Interviewer: The target is spermidine synthase from Arcobacteraceae, possibly a single domain of it: MQNCKIISEMMVHISLCTHIWAKDVLVLKEVNEELKTECEKHKKESSFLFEEYSNIENKENKSLDVVILNSQNIDFKVVSQMQRVLRDDGLVVVESSFYSKDIEKLKKDLQAFGEHFWIVMPFNFGHTTAIIASKKYHPTADLNLHRADFLEGMEYYSSDIHLASFVFPAKVHKELTGIAKR

The starting minibinder is: GLSRKEQRQRIRDFVDLVMANVPGFDQEDYDKLYNHIRMESKKAGRYDLDYFEEAFYFFYYYLR

Predicted complex (target, then binder):
Amino acid sequence: MQNCKIISEMMVHISLCTHIWAKDVLVLKEVNEELKTECEKHKKESSFLFEEYSNIENKENKSLDVVILNSQNIDFKVVSQMQRVLRDDGLVVVESSFYSKDIEKLKKDLQAFGEHFWIVMPFNFGHTTAIIASKKYHPTADLNLHRADFLEGMEYYSSDIHLASFVFPAKVHKELTGIAKR
Amino acid sequence: GLSRKEQRQRIRDFVDLVMANVPGFDQEDYDKLYNHIRMESKKAGRYDLDYFEEAFYFFYYYLR
Repeated sequence: MQNCKIISEMMVHISLCTHIWAKDVLVLKEVNEELKTECEKHKKESSFLFEEYSNIENKENKSLDVVILNSQNIDFKVVSQMQRVLRDDGLVVVESSFYSKDIEKLKKDLQAFGEHFWIVMPFNFGHTTAIIASKKYHPTADLNLHRADFLEGMEYYSSDIHLASFVFPAKVHKELTGIAKR
Repeated sequence: GLSRKEQRQRIRDFVDLVMANVPGFDQEDYDKLYNHIRMESKKAGRYDLDYFEEAFYFFYYYLR
């Protein structure tokens, strides 16, 4: 298992430094102290709810700006719920399969989000590949450098790492062309 | 040379001054200006006040 702090930094800060102003954030991930600590760095701008995925059906349509999702079984139902609960400028981040471990699962997950999201991009950190699916904001073009540059207590995340995490080996980049929506 | 932290702090200090002195300059304007100067300063290798003022005037009149 990759370092819990690094995973928490990347999942939280990739999403919250991409959205222009995420007020309502839902975390559907097993809660730990590292995840809470990274979320707290955005407390001035954002409110966080930590819940189990089973509660997603109780969330109102278009009530959330960002979802941080830990589900590894991405199907049309999960994607449909993300599309439903997210506002028109909302985005979701989710762990998928590391590209060198199971690229077919990564491709399947990217394709599932591609049905409903304008931007669908994988990003890497260590031995983890995750996906950001966004209705509006682009994770490299819309990166909020002010927010990213002044985060404190980072072990891994930085604005430089944010941008670099979307860079893939040439063959993998080519293989994901037409599947990822960049 | 300045460290990256010092470079970024100088930019933020300048944008704080703009926020304090330009009526109607909200947080979105703040973040956009910081981003603009951060990218332009890196390209130019300049982190002095005269350069920040030039970048601000371009932002204010052409990019807002």

Designer: All structures here are computed, and every effect on binding is a prediction drawn from them rather than a measurement.

Interviewer: What does R12W, in the binder's first helix, do?

Designer: It is predicted to diminish binding sharply. The binder's R12 rests against the target's F150, but with tryptophan the complex has no reliable modeled arrangement. A rigid double ring may not fit where a flexible chain does. The starting design remains the baseline.

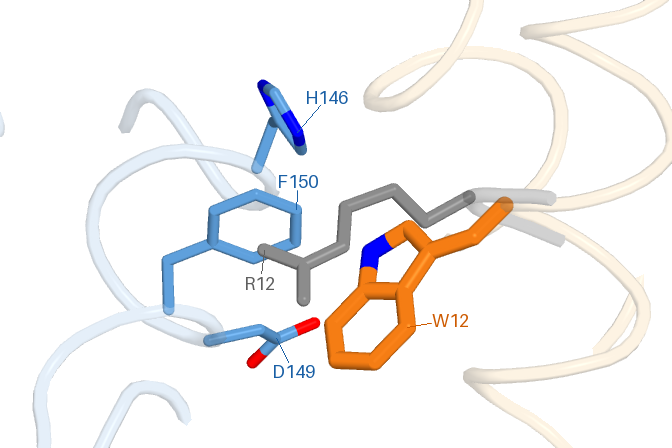
R12W is shown near target H146, D149 and F150, with the old side chain gray, the new one orange and target residues blue. Dashes in these pictures mark polar contacts in a single prediction; the description keeps to bonds found in a majority of the models.

Interviewer: How about R12K at the same position?

Designer: That is predicted to be neutral. Lysine lies against the target's F150 just as arginine does, which suggests that this contact doesn't need arginine's particular head group. The baseline keeps R12.

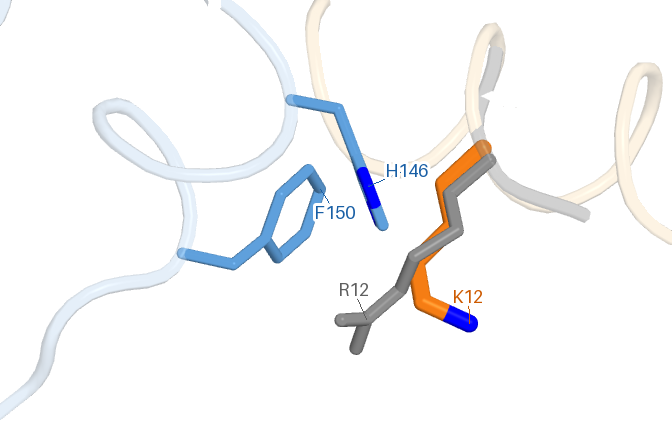
R12K is shown with target H146 and F150.

Interviewer: What comes of Y30L, in the binder's second helix?

Designer: A large predicted loss. The tyrosine leans on the target's H146, and with leucine the binder has no dependable placement. The shorter, branched side chain may be a poor replacement for a flat ring beside histidine, so Y30 stays.

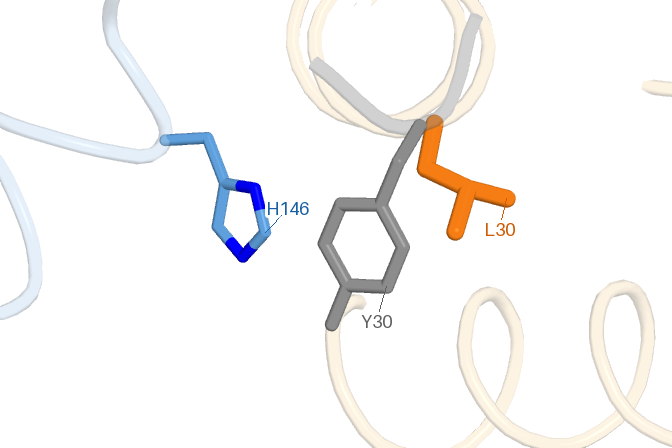
Y30L is shown with target H146.

Interviewer: And its neighbor, with D31Y?

Designer: This substitution is predicted to boost binding. The aspartate hydrogen-bonds to the target's N144 and H146. Tyrosine gives up those bonds, but lies against both residues and reaches the target's I20 and W21 as well. The binder's Y30 also gains a hydrogen bond to H146. I infer that a large ring bridging two patches of the target is worth more than the small acid's polar contacts. This design becomes the baseline.

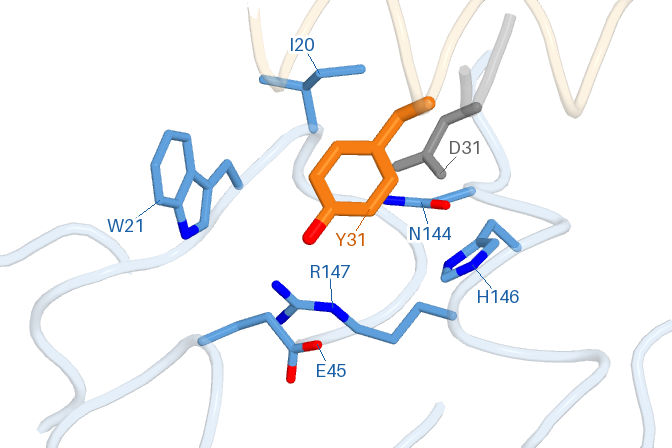
D31Y is shown among target I20, W21, E45, N144, H146 and R147.

Interviewer: What happens with E28Y, one helical turn earlier?

Designer: It gives a predicted gain. Glutamate contacts only the target's I20, while tyrosine covers both I20 and W21. These two loop residues offer largely nonpolar surface, which probably suits an aromatic ring better than a charged group. Y28 joins Y31 in the baseline.

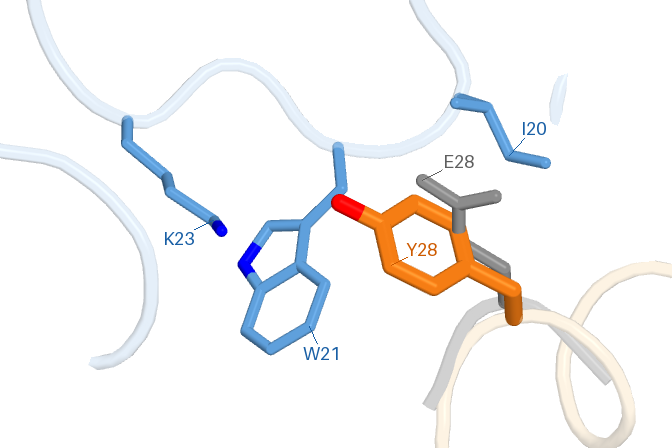
E28Y is shown with target I20, W21 and K23.

Interviewer: How does F59W, in the binder's third helix, fare?

Designer: Predicted binding is essentially unchanged. Neither phenylalanine nor tryptophan makes lasting contact with the target, so the larger ring has no evident partner there. The substitution isn't kept.

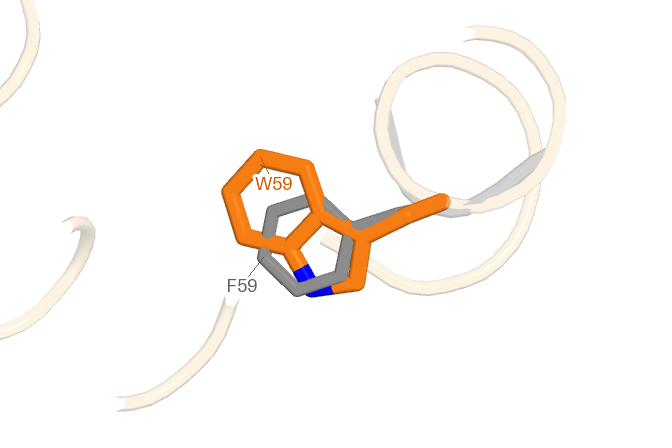
F59W is shown with no target residue close enough to be drawn.

Interviewer: Back in the second helix, what about Q27D?

Designer: It is predicted to be strongly deleterious. Aspartate still touches the target's W21, as glutamine does, but contacts shift elsewhere. The binder's Y31 and K32 both lose the target's I20, and its R8 comes away from F150. A new hydrogen bond from Y31 to the target's E45 doesn't appear to compensate. A short, charged side chain beside W21 may disturb how the whole binder sits. Q27 stays.

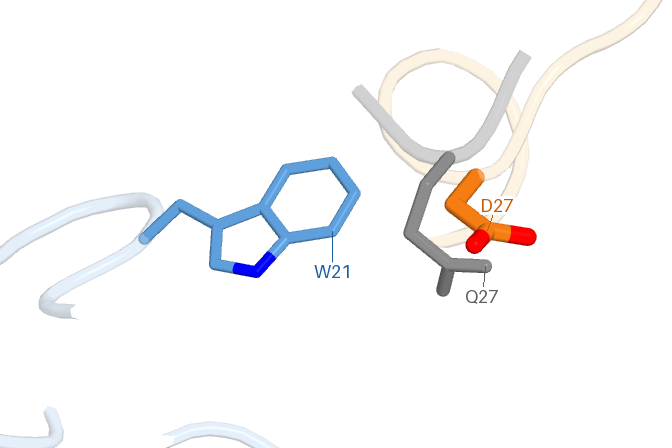
Q27D is shown with target W21.

Interviewer: What if R12L, N35E and R38Y come together?

Designer: The combination is predicted to diminish binding greatly, and it yields no trustworthy arrangement of the complex. In the baseline, the binder's R12 rests on the target's H146 and F150. N35 hydrogen-bonds to the target backbone at L143 and L145. R38 lies along the target's L145, forms a salt bridge with D149 and hydrogen-bonds to S159.

Tyrosine cannot make that salt bridge, and glutamate lacks the amide hydrogens that asparagine can offer to backbone carbonyls. Either could matter, as could the leucine, but the effects can't be separated. None is kept.

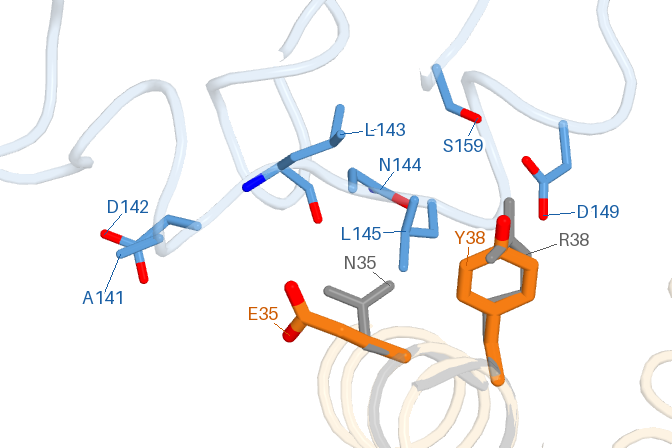
N35E and R38Y are laid onto the earlier design's pose near target L143, N144, L145, D149 and S159.

Interviewer: What does Y34D do on its own?

Designer: It brings a large predicted loss. The binder's Y34 nestles against the target's L145, H146, D149 and F150, and hydrogen-bonds to D149. With aspartate, the binder finds no convincing position. The likely explanation is that the substitution removes a central ring and puts negative charge near the acidic D149. The baseline retains Y34.

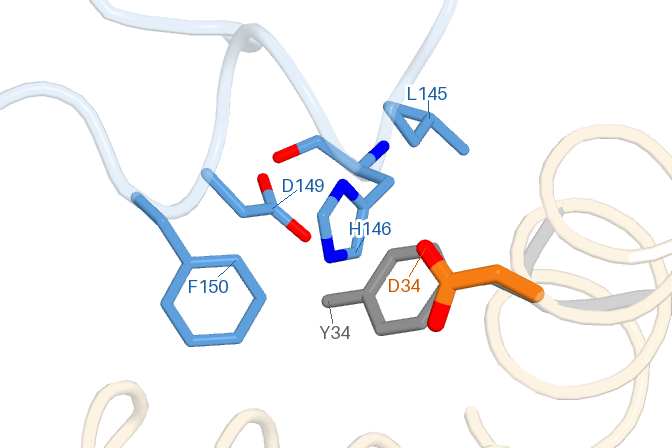
Y34D is laid onto the earlier design's pose beside target L145, H146, D149 and F150.

Interviewer: And R8E, in the first helix?

Designer: Binding is predicted to diminish steeply. Arginine lies against the target's D149 and F150 and forms a salt bridge with D149. Glutamate still touches both, but now two negative charges sit close together. New hydrogen bonds appear, from the binder's R4 to the target's S159 and from its Y31 to E45 and R147, yet they don't rescue the design. Since the packing partners are the same, the charge reversal is the probable cause. R8 stays.

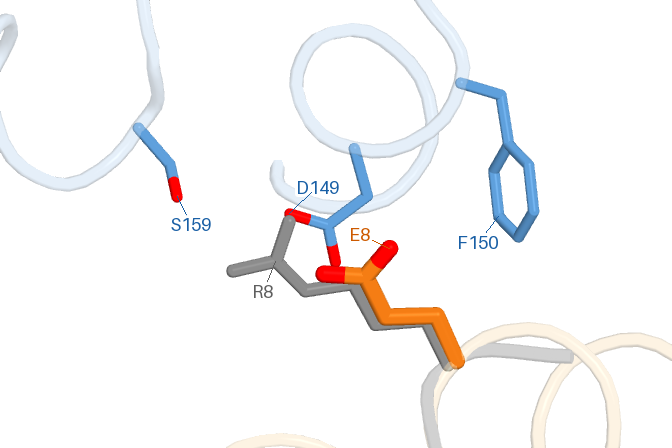
R8E is shown with target D149, F150 and S159.

Interviewer: How does a design with K32L, Y34T and N35L do?

Designer: It is predicted to be highly deleterious, with no reliable placement on the target. In the baseline, the binder's K32 touches the target's I20, Y34 spans the patch from L145 to F150, and N35 bonds to the backbone. Threonine is much smaller than tyrosine, and a leucine side chain cannot hydrogen-bond. The result fits the sensitivity already seen at position 34, though it doesn't single out any substitution. The baseline is unchanged.

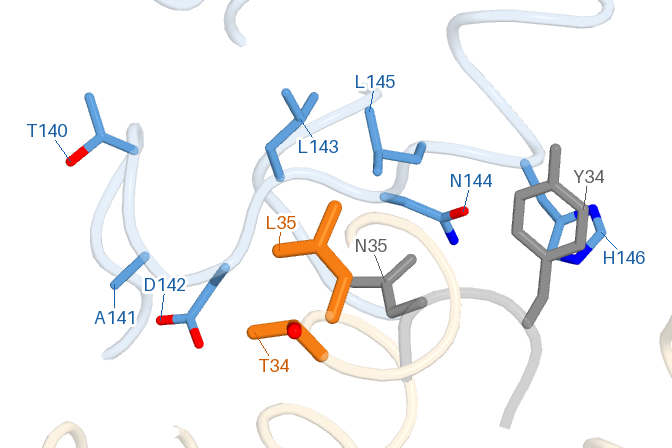
N35L and Y34T are shown near target L143, N144, L145 and H146.

Interviewer: Returning to binder position 31, what about Y31H?

Designer: That is a large predicted loss. Of tyrosine's target partners, I20, W21, N144 and H146, histidine keeps only N144, to which it makes a hydrogen bond. The binder's K32 also loses the target's I20. The smaller, more polar ring seems unable to bridge the two patches, so tyrosine remains.

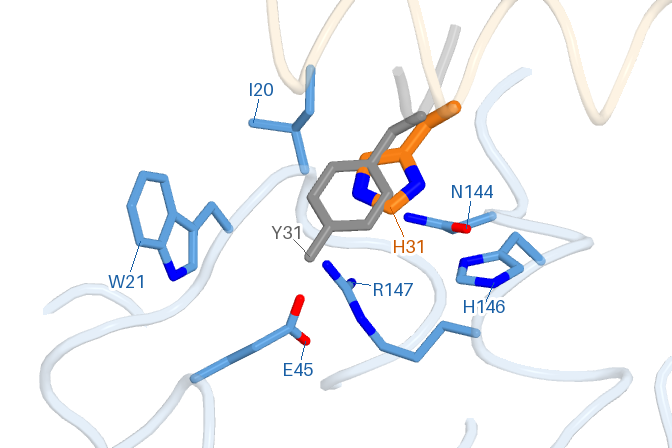
Y31H is shown among target I20, W21, E45, N144, H146 and R147.

Interviewer: And Y31S?

Designer: It too is predicted to diminish binding, though less severely. Serine only grazes the target's N144, while the binder's Q27 loses W21 and its K32 loses I20. Aspartate, histidine and serine all fall short of tyrosine here, consistent with a need for reach and broad packing. The contacts don't explain why serine suffers less than histidine. Y31 stays.

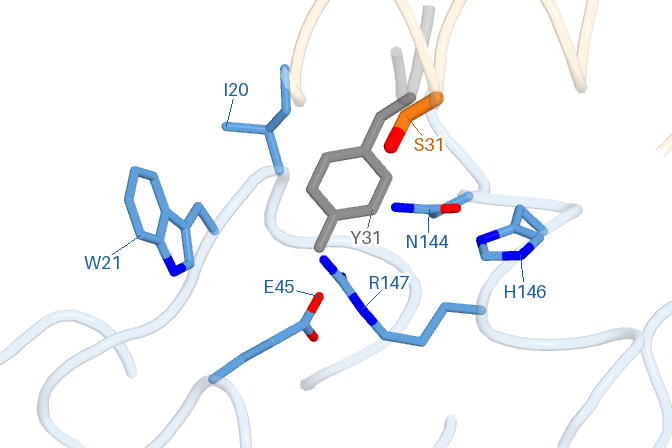
Y31S is shown among target I20, W21, E45, N144, H146 and R147.

Interviewer: What is the result of combining R8V, Y28F and N35D?

Designer: A severe predicted loss, and the modeled complex is too uncertain to read new contacts from. Valine cannot reproduce R8's salt bridge to the target's D149. Phenylalanine keeps the kind of ring that Y28 sets against I20 and W21, but lacks its hydroxyl. Aspartate replaces N35's amide with a charged group beside the target backbone. Every design that changes N35 has fared badly, but always with other substitutions, so its importance is still an inference. None of these carries forward.

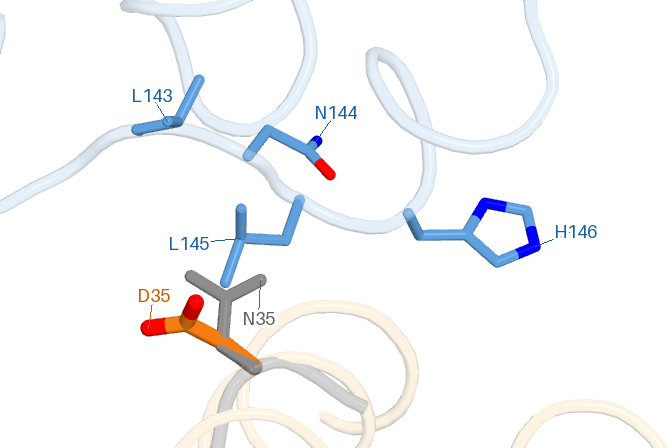
N35D is laid onto the earlier design's pose beside target L143, N144, L145 and H146.

Interviewer: How does Q27F fare?

Designer: It is predicted to be deleterious. Phenylalanine keeps glutamine's contact with the target's W21 and adds one with E45, but the binder's Y31 loses W21. The new ring may compete with Y31 for that surface. Both replacements at position 27 disturb Y31's packing, so glutamine may suit the site by leaving its neighbor well seated. It remains in the baseline.

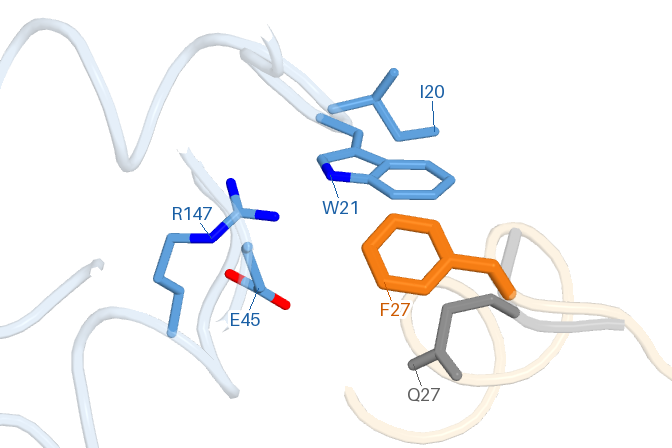
Q27F is shown with target I20, W21, E45 and R147.

Interviewer: What about R12E, D26T and M39I together?

Designer: This design is predicted to be beneficial. In the first helix, glutamate keeps arginine's packing against the target's H146 and F150 and adds a hydrogen bond to H146. In the second helix, isoleucine settles against the target's L145, which methionine only brushes. Position 26, in a binder loop, has no lasting target contact as either aspartate or threonine.

The new hydrogen bond and the closer nonpolar contact are both plausible contributors, but neither is isolated. Position 12 evidently accepts flexible side chains of either charge. All three substitutions enter the baseline.

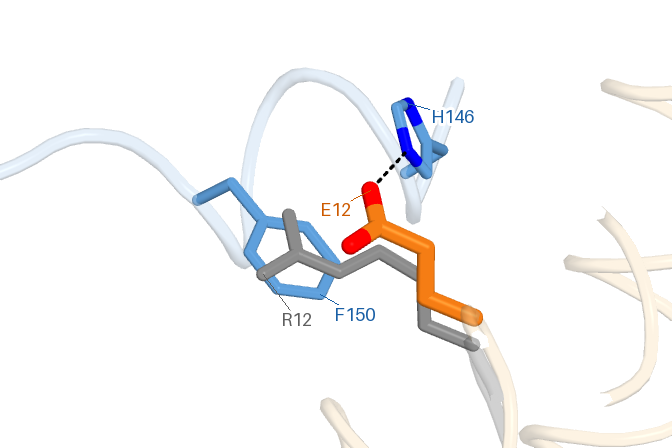
R12E is shown with target H146 and F150.

Interviewer: What does K42R, farther along the second helix, do?

Designer: It is predicted to be neutral. Lysine has no stable contact with the target, whereas arginine forms a salt bridge with the target's D160. That residue already pairs with the binder's R4, and a further charge pair at the edge of the interface may add little. K42 stays.

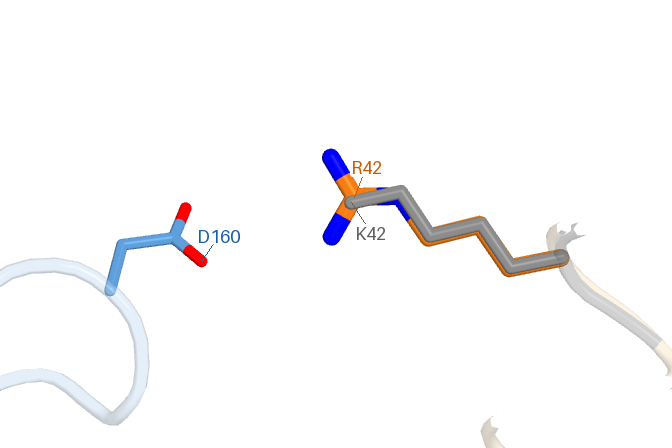
K42R is shown with target D160.

Interviewer: Which design comes out best overall?

Designer: The one carrying R12E, D26T, E28Y, D31Y and M39I. It shows a large predicted gain over the start, and its interface is modeled with confidence. Its sequence is: GLSRKEQRQRIEDFVDLVMANVPGFTQYDYYKLYNHIRIESKKAGRYDLDYFEEAFYFFYYYLR

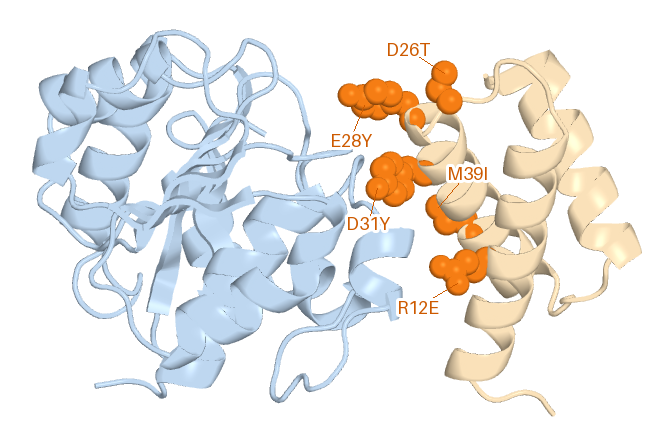
The whole final complex is shown with the target pale blue, the binder pale orange and side chains that differ from the start as orange spheres.

Interviewer: What does this target want from a binder?

Designer: The predictions favor a helix that presents several aromatic rings. Binder Y28 and Y31 cover the target's I20 and W21, with Y31 also reaching N144 and H146. Y30 leans on H146, and Y34 fills the patch formed by L145, H146, D149 and F150.

Around those rings, they favor positive charge facing the target's acids, with binder R8 and R38 at D149 and R4 at D160, although only R8 is changed on its own. The best design also keeps asparagine at 35 for the target backbone, and has isoleucine at 39 against L145. Position 12 suits a long, flexible side chain, and position 27 does best with glutamine.

The predictions argue against smaller side chains at 30, 31 and 34, acids next to the target's D149, tryptophan at 12, and aspartate or phenylalanine at 27. They also suggest judging each new contact by whether the neighboring contacts survive it.